User: The target is a bacterial DUF559 domain-containing protein. Where does this nanobody sit on it?

Target: MNPKILPYNPKLKEIARQLRKNMTAPEVKLWNHLKRGQMQGFDFDRQRPIDEYIVDFYCKKLMLAIEIDGSSHESEEAQEQDRYRQARLEALGVRFLRFTNWQVIHETDGVLMAIREWIRNNSPTA

Starting nanobody: EVQLVESGGGLVQPGGSLTLSCAASGFTFIGYPMAWYRQAPGKKRELVAGISILSRTNYADSVKGRFTISRDNAKNSVYLQMNSLRAEDTAVYYCAAFDDIISSRGFTEYWGQGTLVTVSS

This is the structural model for those sequences.
Amino acid sequence: MNPKILPYNPKLKEIARQLRKNMTAPEVKLWNHLKRGQMQGFDFDRQRPIDEYIVDFYCKKLMLAIEIDGSSHESEEAQEQDRYRQARLEALGVRFLRFTNWQVIHETDGVLMAIREWIRNNSPTA
Amino acid sequence: EVQLVESGGGLVQPGGSLTLSCAASGFTFIGYPMAWYRQAPGKKRELVAGISILSRTNYADSVKGRFTISRDNAKNSVYLQMNSLRAEDTAVYYCAAFDDIISSRGFTEYWGQGTLVTVSS
């Protein structure tokens, strides 16, 4: 099966490479459960450029972005910009699961269960 | 220290034009989407125009066709060309930078002090 490949601006490649070299602790923790097909056999990329953005983890076959949200102290304007970003990616067919840093660090099993449930309900065999 | 410094505001007649400038320092400008917001007295601050790191633009409906946002990465500056100004464009205009390329590293937002634009006869 050949997953859909979404275009991205090639200038993002270097930014993504630097992000992969400098992963945060929540990113490392979640990546350790997604890498090498561990999540129900699905292959995830980390720090994946799509359009004008970089998503934290992305499965091409599912068109699923899994993102770890940063600070909850964002202004209404920052939240508006974030909704714009997600809406643009969703218009391209990207689907989202979003978790907080706290959930990834302190409720890891719940995060993994939510991802498995999403895949079960949303994979091509569902 | 991050700074966004707006300039170019002033008094202008209806139908006139102004160019606002925002000089940025203290961060890697080319890595940040930029925006202009405005706030009229007694109103919420609203998006006017945004520009991505790759110069893709978006505009509030109320300004489409009249305002143009642009950026000059060599000068670490963002601009707002305002044409066909109307009384309802009277507001304090703010330059802002948002780190929305990724969500996982915390959304960083920077704001300038604002520049007043007054459109009246």
């Amino acid at each position: 099966m050949n997953p859909k490949i979404l275009p991205y601006n090639p200038k993002l490649k270097e930014i993504a490479r630097q992000l992969r070299k400098n992963m945060t602790a929540p990113e490392v923790k979640l990546w350790n459960h997604l890498k090498r097909g561990q999540m129900q056999g699905f292959d995830f990329d980390r720090q994946r450029p799509i359009d004008e953005y970089i998503v934290d983890f992305y499965c091409k076959k599912l068109m699923l972005a899994i993102e770890i949200d940063g600070s909850s102290h964002e202004s209404e304007e920052a939240q508006e910009q974030d909704r714009y970003r997600q809406a643009r990616l969703e218009a391209l067919g990207v689907r989202f699961l979003r978790f907080t840093n706290w959930q990834v660090i302190h409720e890891t099993d719940g995060v993994l269960m939510a991802i498995r449930e999403w895949i079960r309900n949303n994979s091509p065999t569902a | 220290e991050v700074q966004l410094v707006e300039s170019g505001g002033g008094l202008v007649q209806p139908g006139g034009s102004l160019t606002l400038s925002c000089a940025a320092s203290g961060f890697t400008f080319i890595g940040y989407p930029m925006a202009w917001y405005r706030q009229a007295p007694g109103k919420k601050r609203e998006l006017v125009a945004g520009i991505s790191i790759l110069s893709r633009t978006n505009y509030a409906d109320s300004v489409k066709g009249r305002f143009t946002i642009s950026r000059d990465n060599a000068k670490n500056s963002v601009y707002l060309q305002m044409n066909s100004l109307r009384a309802e464009d009277t507001a304090v205009y703010y330059c802002a930078a948002f780190d929305d390329i990724i969500s996982s590293r915390g959304f960083t937002e920077y704001w300038g002090q604002g520049t007043l634009v007054t459109v009246s006869s």

Model: The site spans target helices, strands and loops. It includes an acid-rich stretch from Glu76 to Asp82, nearby Tyr84 and Arg85, a segment from Asp51 to Asp56, and a patch around Leu19 and Glu27. The nanobody meets it with CDR2, CDR3 and some framework residues. All structures and effects described here are computed predictions, and none has been confirmed by experiment.

User: Call the best design so far the parent. What does the replacement R105T do?

Model: R105T is expected to reduce affinity. In the parent's CDR3, Arg105 forms a salt bridge with target Glu27, lies against Thr24 and hydrogen-bonds to the backbone of Leu19 and Asn22. Threonine is probably too short to do this, and it carries no charge. The mutant has no reliable pose, so its own contacts are unknown.

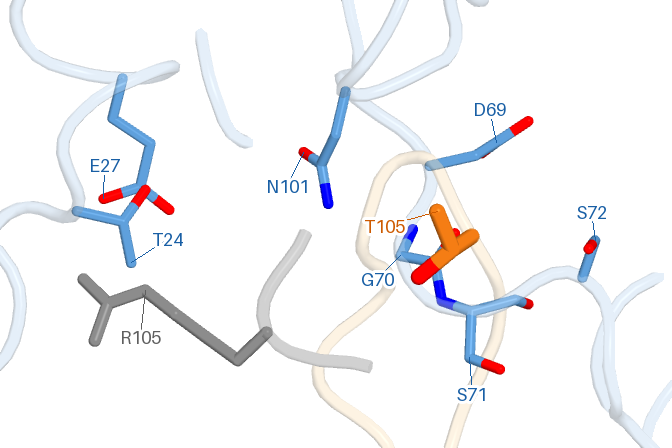
R105T laid onto the parent's pose near target Thr24, Glu27 and Asp69, with the old side chain gray, the new one orange and target residues blue. Only one of the repeated predictions is pictured each time, with dashes for its possible hydrogen bonds; the description keeps to bonds found in a majority of the models.

User: And R105G?

Model: The predicted effect of R105G is also negative, again without a trustworthy pose. Glycine has no side chain to offer target Glu27 or the nearby backbone. Both mutants suggest that this patch suits a long, positive hydrogen-bond donor, and the parent keeps Arg105.

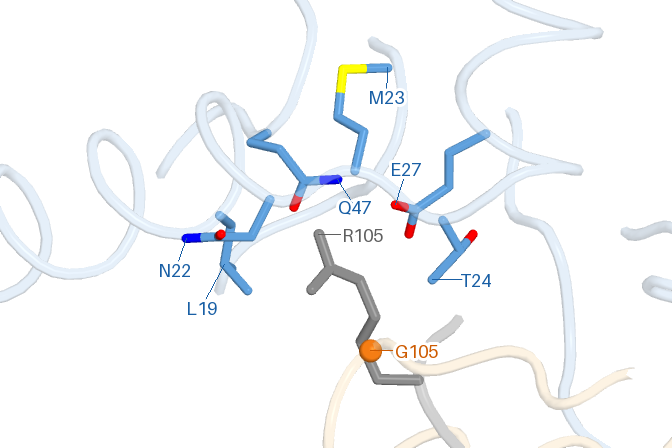
R105G with target Leu19, Asn22, Thr24 and Glu27.

User: What about P33R?

Model: P33R is predicted to boost binding greatly. Pro33 in CDR1 makes no lasting contact, whereas arginine hydrogen-bonds to target Gln81 and rests against Tyr84. Its reach and polar tip plausibly explain the gain, even though a backbone hydrogen bond from binder Ile101 to target Arg85 disappears. This mutant becomes the parent.

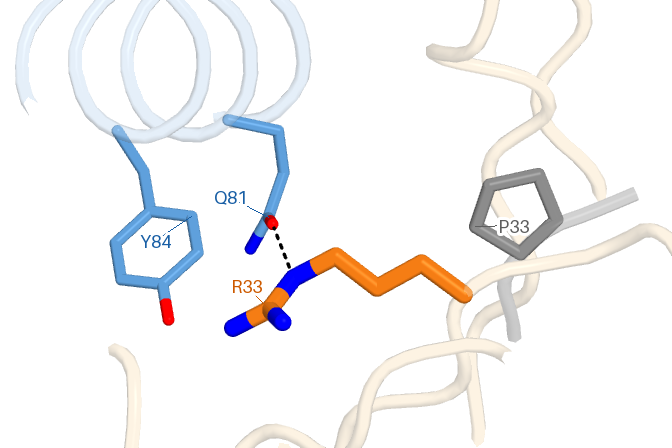
P33R with target Gln81 and Tyr84.

User: How does F98P fare?

Model: F98P is predicted to destabilize the complex severely. The ring of Phe98 in CDR3 lies on target Glu77, Ala78 and Gln81, while the mutant cannot be placed with confidence. Proline removes the aromatic group and also restricts the backbone, which may distort the base of the loop.

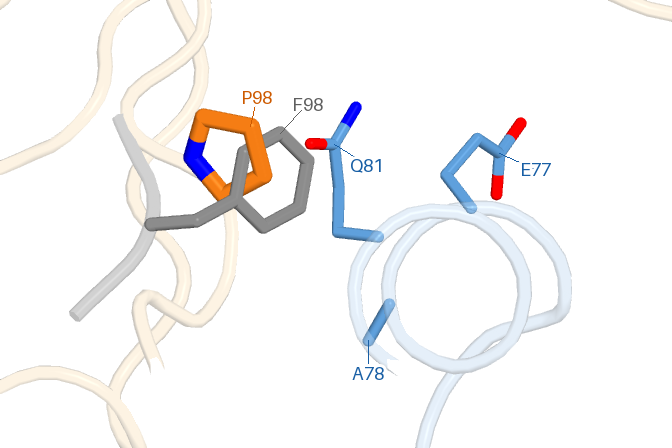
F98P laid onto the parent's pose beside target Glu77, Ala78 and Gln81.

User: What happens with E109R?

Model: E109R is expected to reduce affinity sharply. Glu109 in CDR3 hydrogen-bonds to target Ser75. A positive charge might seem suited to this acidic neighborhood, but the mutant yields no dependable pose. One possible reason is that arginine cannot accept a hydrogen bond as glutamate does.

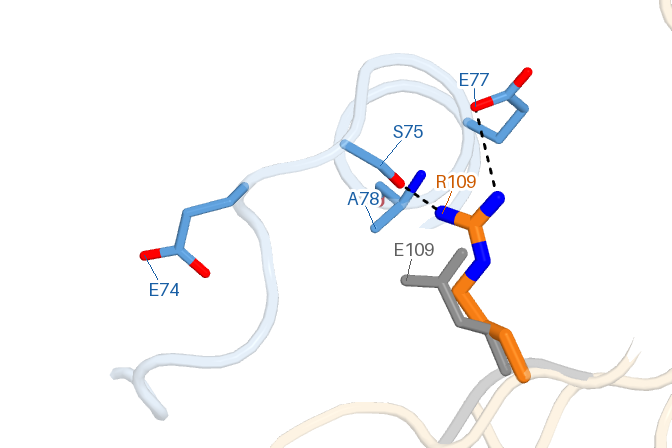
E109R with target Glu74, Ser75, Glu77 and Ala78.

User: And D100S?

Model: D100S is predicted to diminish binding. The backbone of Asp100 in CDR3 hydrogen-bonds to target Arg85, which serine only grazes. A backbone hydrogen bond between binder Phe107 and target Glu74 also goes. Since both bonds involve backbone, aspartate may help indirectly by shaping the loop.

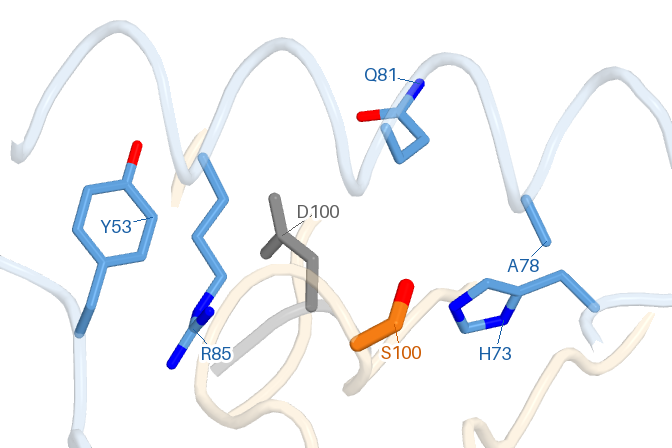
D100S with target Tyr53, Gln81 and Arg85.

User: What does F107R do?

Model: For F107R, the predicted effect is negative. Phe107 in CDR3 sits against target Glu74, Ala78, Gln81 and Asp82. Arginine forms salt bridges with Glu74 and Asp82, but gives up the packing on Ala78 and Gln81 and comes close to target Arg85 and Arg98. Repulsion and lost packing may outweigh the new charge pairs.

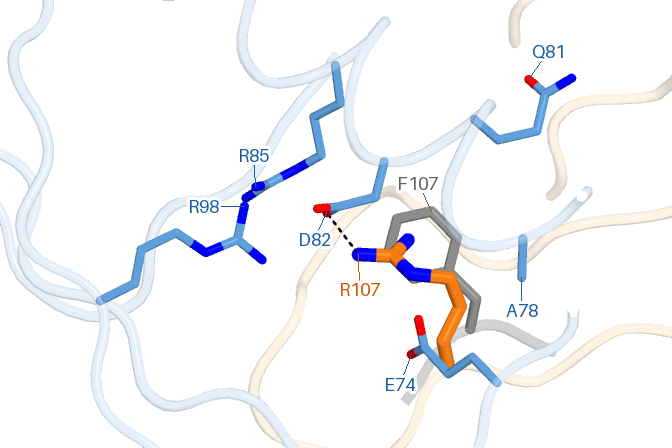
F107R with target Glu74, Asp82, Arg85 and Arg98.

User: How about E109D?

Model: E109D is predicted to diminish binding greatly, and its pose is uncertain. Aspartate keeps the charge but is a carbon shorter, so it may fall short of target Ser75. Together with E109R, this suggests that the position needs both an acceptor and glutamate's reach.

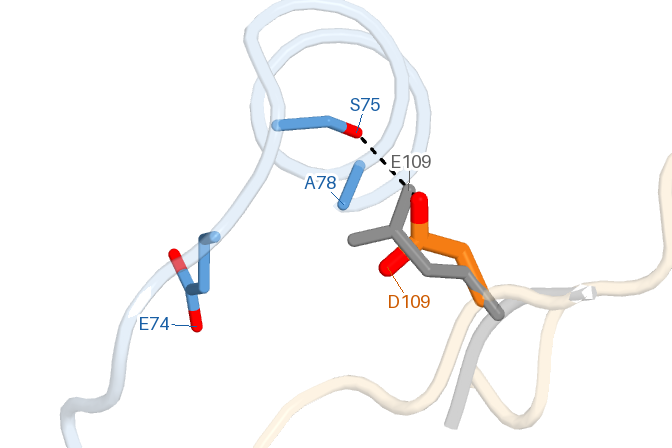
E109D with target Glu74, Ser75 and Ala78.

User: What about G106R?

Model: G106R is predicted to destabilize the complex markedly. Gly106 in CDR3 only brushes target Gly70 and Glu74, and no reliable pose emerges with arginine. Such light contacts do not explain the loss. Perhaps the loop needs glycine's flexibility, or there is no room for a large side chain.

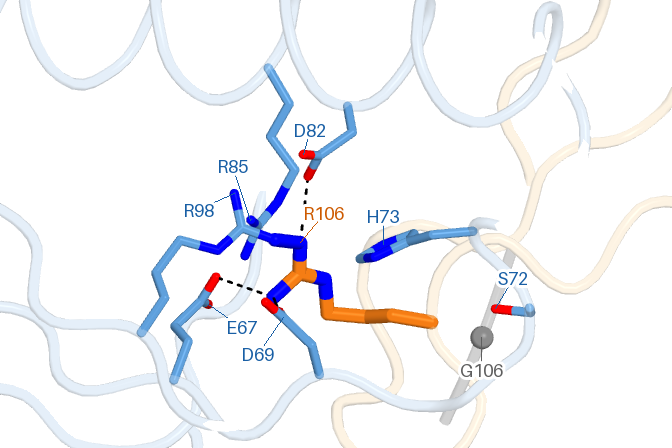
G106R with target Asp69, Ser72, His73 and Asp82.

User: And F98T?

Model: F98T is expected to leave affinity about unchanged. Threonine loses the ring's packing on target Glu77, Ala78 and Gln81, and the pose shifts. Binder Arg33 loses its hydrogen bond to Gln81 and its packing on Tyr84, and binder Tyr37 comes off Glu77. In exchange, binder Thr28 meets target Asn22, and binder Ile30 meets target Ile15 and Gln18, which may compensate. The F98P result therefore probably reflects more than the missing aromatic ring. The parent keeps Phe98.

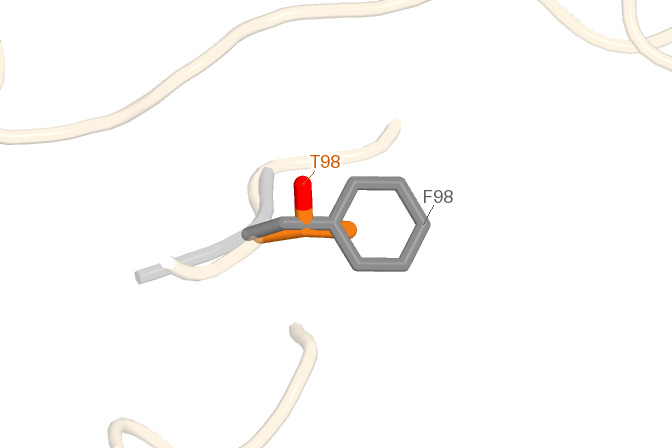
F98T, with the parent laid onto the mutant's pose.

User: What does L54F do?

Model: The predicted effect of L54F is roughly neutral. Leu54 in CDR2 touches target Asn9 and Glu52, and phenylalanine extends this to Lys11 and Leu12, though without leucine's backbone hydrogen bond to Glu52. Binder Ile101 meanwhile loses target Leu12 and regains its backbone bond to Arg85. The trade appears even, and the replacement is not carried forward.

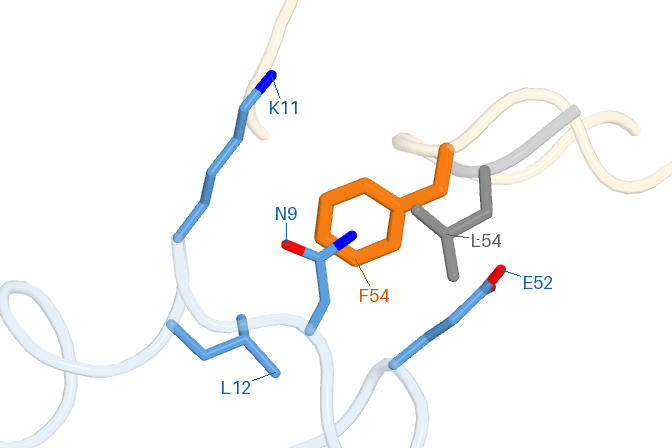
L54F with target Asn9, Lys11, Leu12 and Glu52.

User: How does R33E fare?

Model: R33E is expected to reduce affinity greatly. The parent's Arg33 engages target Gln81 and Tyr84, whereas glutamate leaves no convincing pose. It is shorter and brings negative charge toward an already acidic surface, and either feature could contribute.

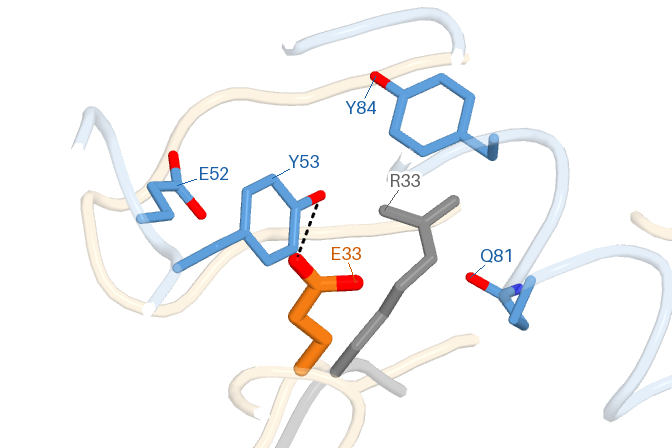
R33E with target Glu52, Tyr53, Gln81 and Tyr84.

User: And I30D?

Model: I30D is predicted to stabilize the complex substantially. Neither isoleucine nor aspartate at this CDR1 position holds a steady contact with the target, so direct contacts do not explain the gain. Elsewhere, binder Ser103 exchanges a hydrogen bond to target Glu67 for one to Asp82, which hints at an indirect effect. This mutant becomes the parent, carrying I30D+P33R.

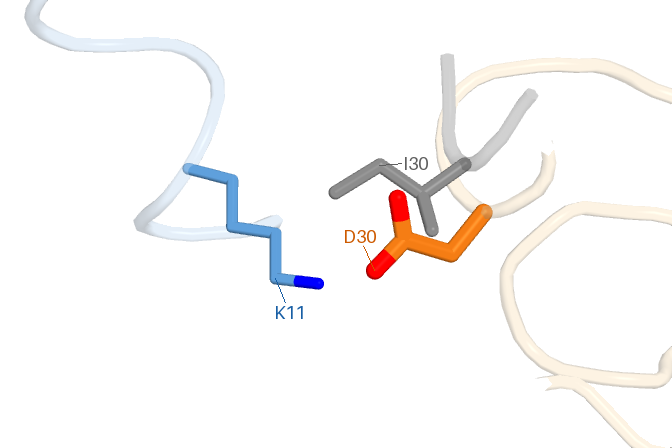
I30D with target Lys11.

User: What happens with S103W?

Model: The predicted effect of S103W is strongly negative. Ser103 in CDR3 hydrogen-bonds to target Asp82 and Arg98. Tryptophan gives up those bonds, lying against target His73, Gln81, Asp82 and Arg85 and making a backbone hydrogen bond to His73. Although binder Ser104 gains a bond to target Glu27, binder Phe98 comes off Glu77, binder Phe107 comes off Asp82, and binder Glu109 nears the like charge of Glu77. The bulk seems to disturb the surrounding loop.

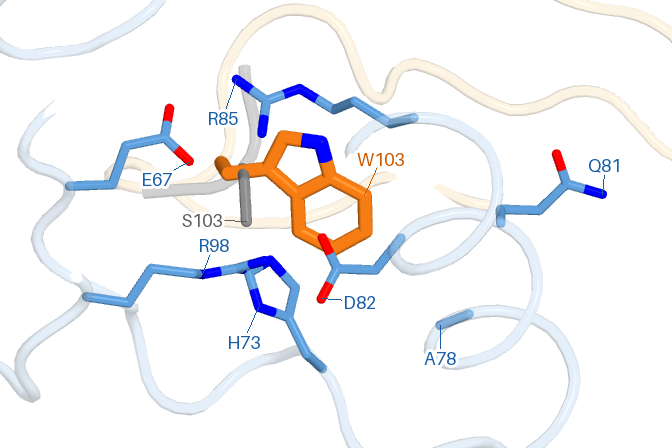
S103W with target His73, Gln81, Asp82, Arg85 and Arg98.

User: What about F107Y?

Model: F107Y is predicted to diminish binding sharply. In this parent, Phe107 rests on target Gln81, Asp82 and Arg85. Tyrosine hydrogen-bonds to Asp82 and touches Ala78, but no longer lies against Gln81 or Arg85. Accommodating the hydroxyl may pull the ring out of place, so the parent keeps phenylalanine.

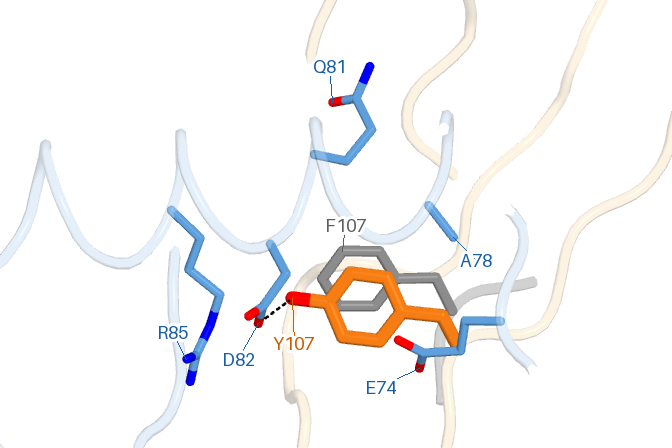
F107Y with target Ala78, Gln81, Asp82 and Arg85.

User: Which design ranks highest overall?

Model: The I30D+P33R mutant, which is expected to bind far better than the starting nanobody.

Its sequence: EVQLVESGGGLVQPGGSLTLSCAASGFTFDGYRMAWYRQAPGKKRELVAGISILSRTNYADSVKGRFTISRDNAKNSVYLQMNSLRAEDTAVYYCAAFDDIISSRGFTEYWGQGTLVTVSS

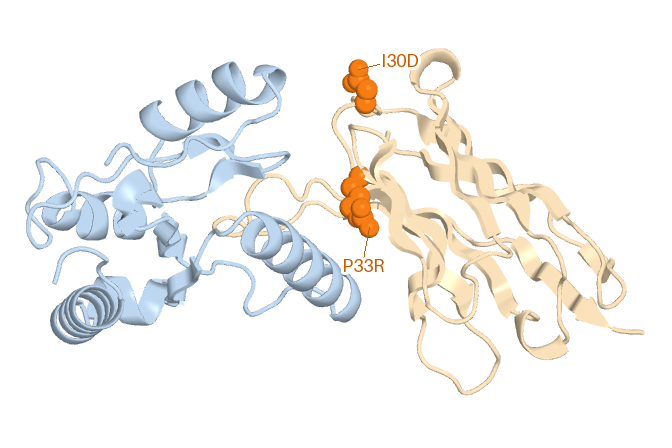
The whole I30D+P33R complex, with the target pale blue, the binder pale orange and the replaced side chains as orange spheres.

User: What does this target want from a binder?

Model: The predictions favor arginine at binder position 33, reaching target Gln81 and Tyr84, and aspartate over isoleucine at 30, for reasons that remain unclear. In CDR3 they favor a long, positive Arg105 facing target Glu27, a small, polar Ser103 beside target Asp82 and Arg98, and a plain aromatic ring at 107. They also favor keeping Asp100, Gly106 and the full length of Glu109.

The modelled interface further relies on binder Ile101 pairing backbones with target Ile54, and on salt bridges from binder Lys44, Arg45 and Arg56 to target acids, though no mutant probes these. Binder position 54 tolerates phenylalanine, and 98 tolerates threonine with a shifted pose.

The predictions disfavor proline at 98, glutamate at 33, bulk at 103 or 106, and short side chains at 105. They also argue against arginine or tyrosine at 107, where new polar bonds come at the cost of existing packing.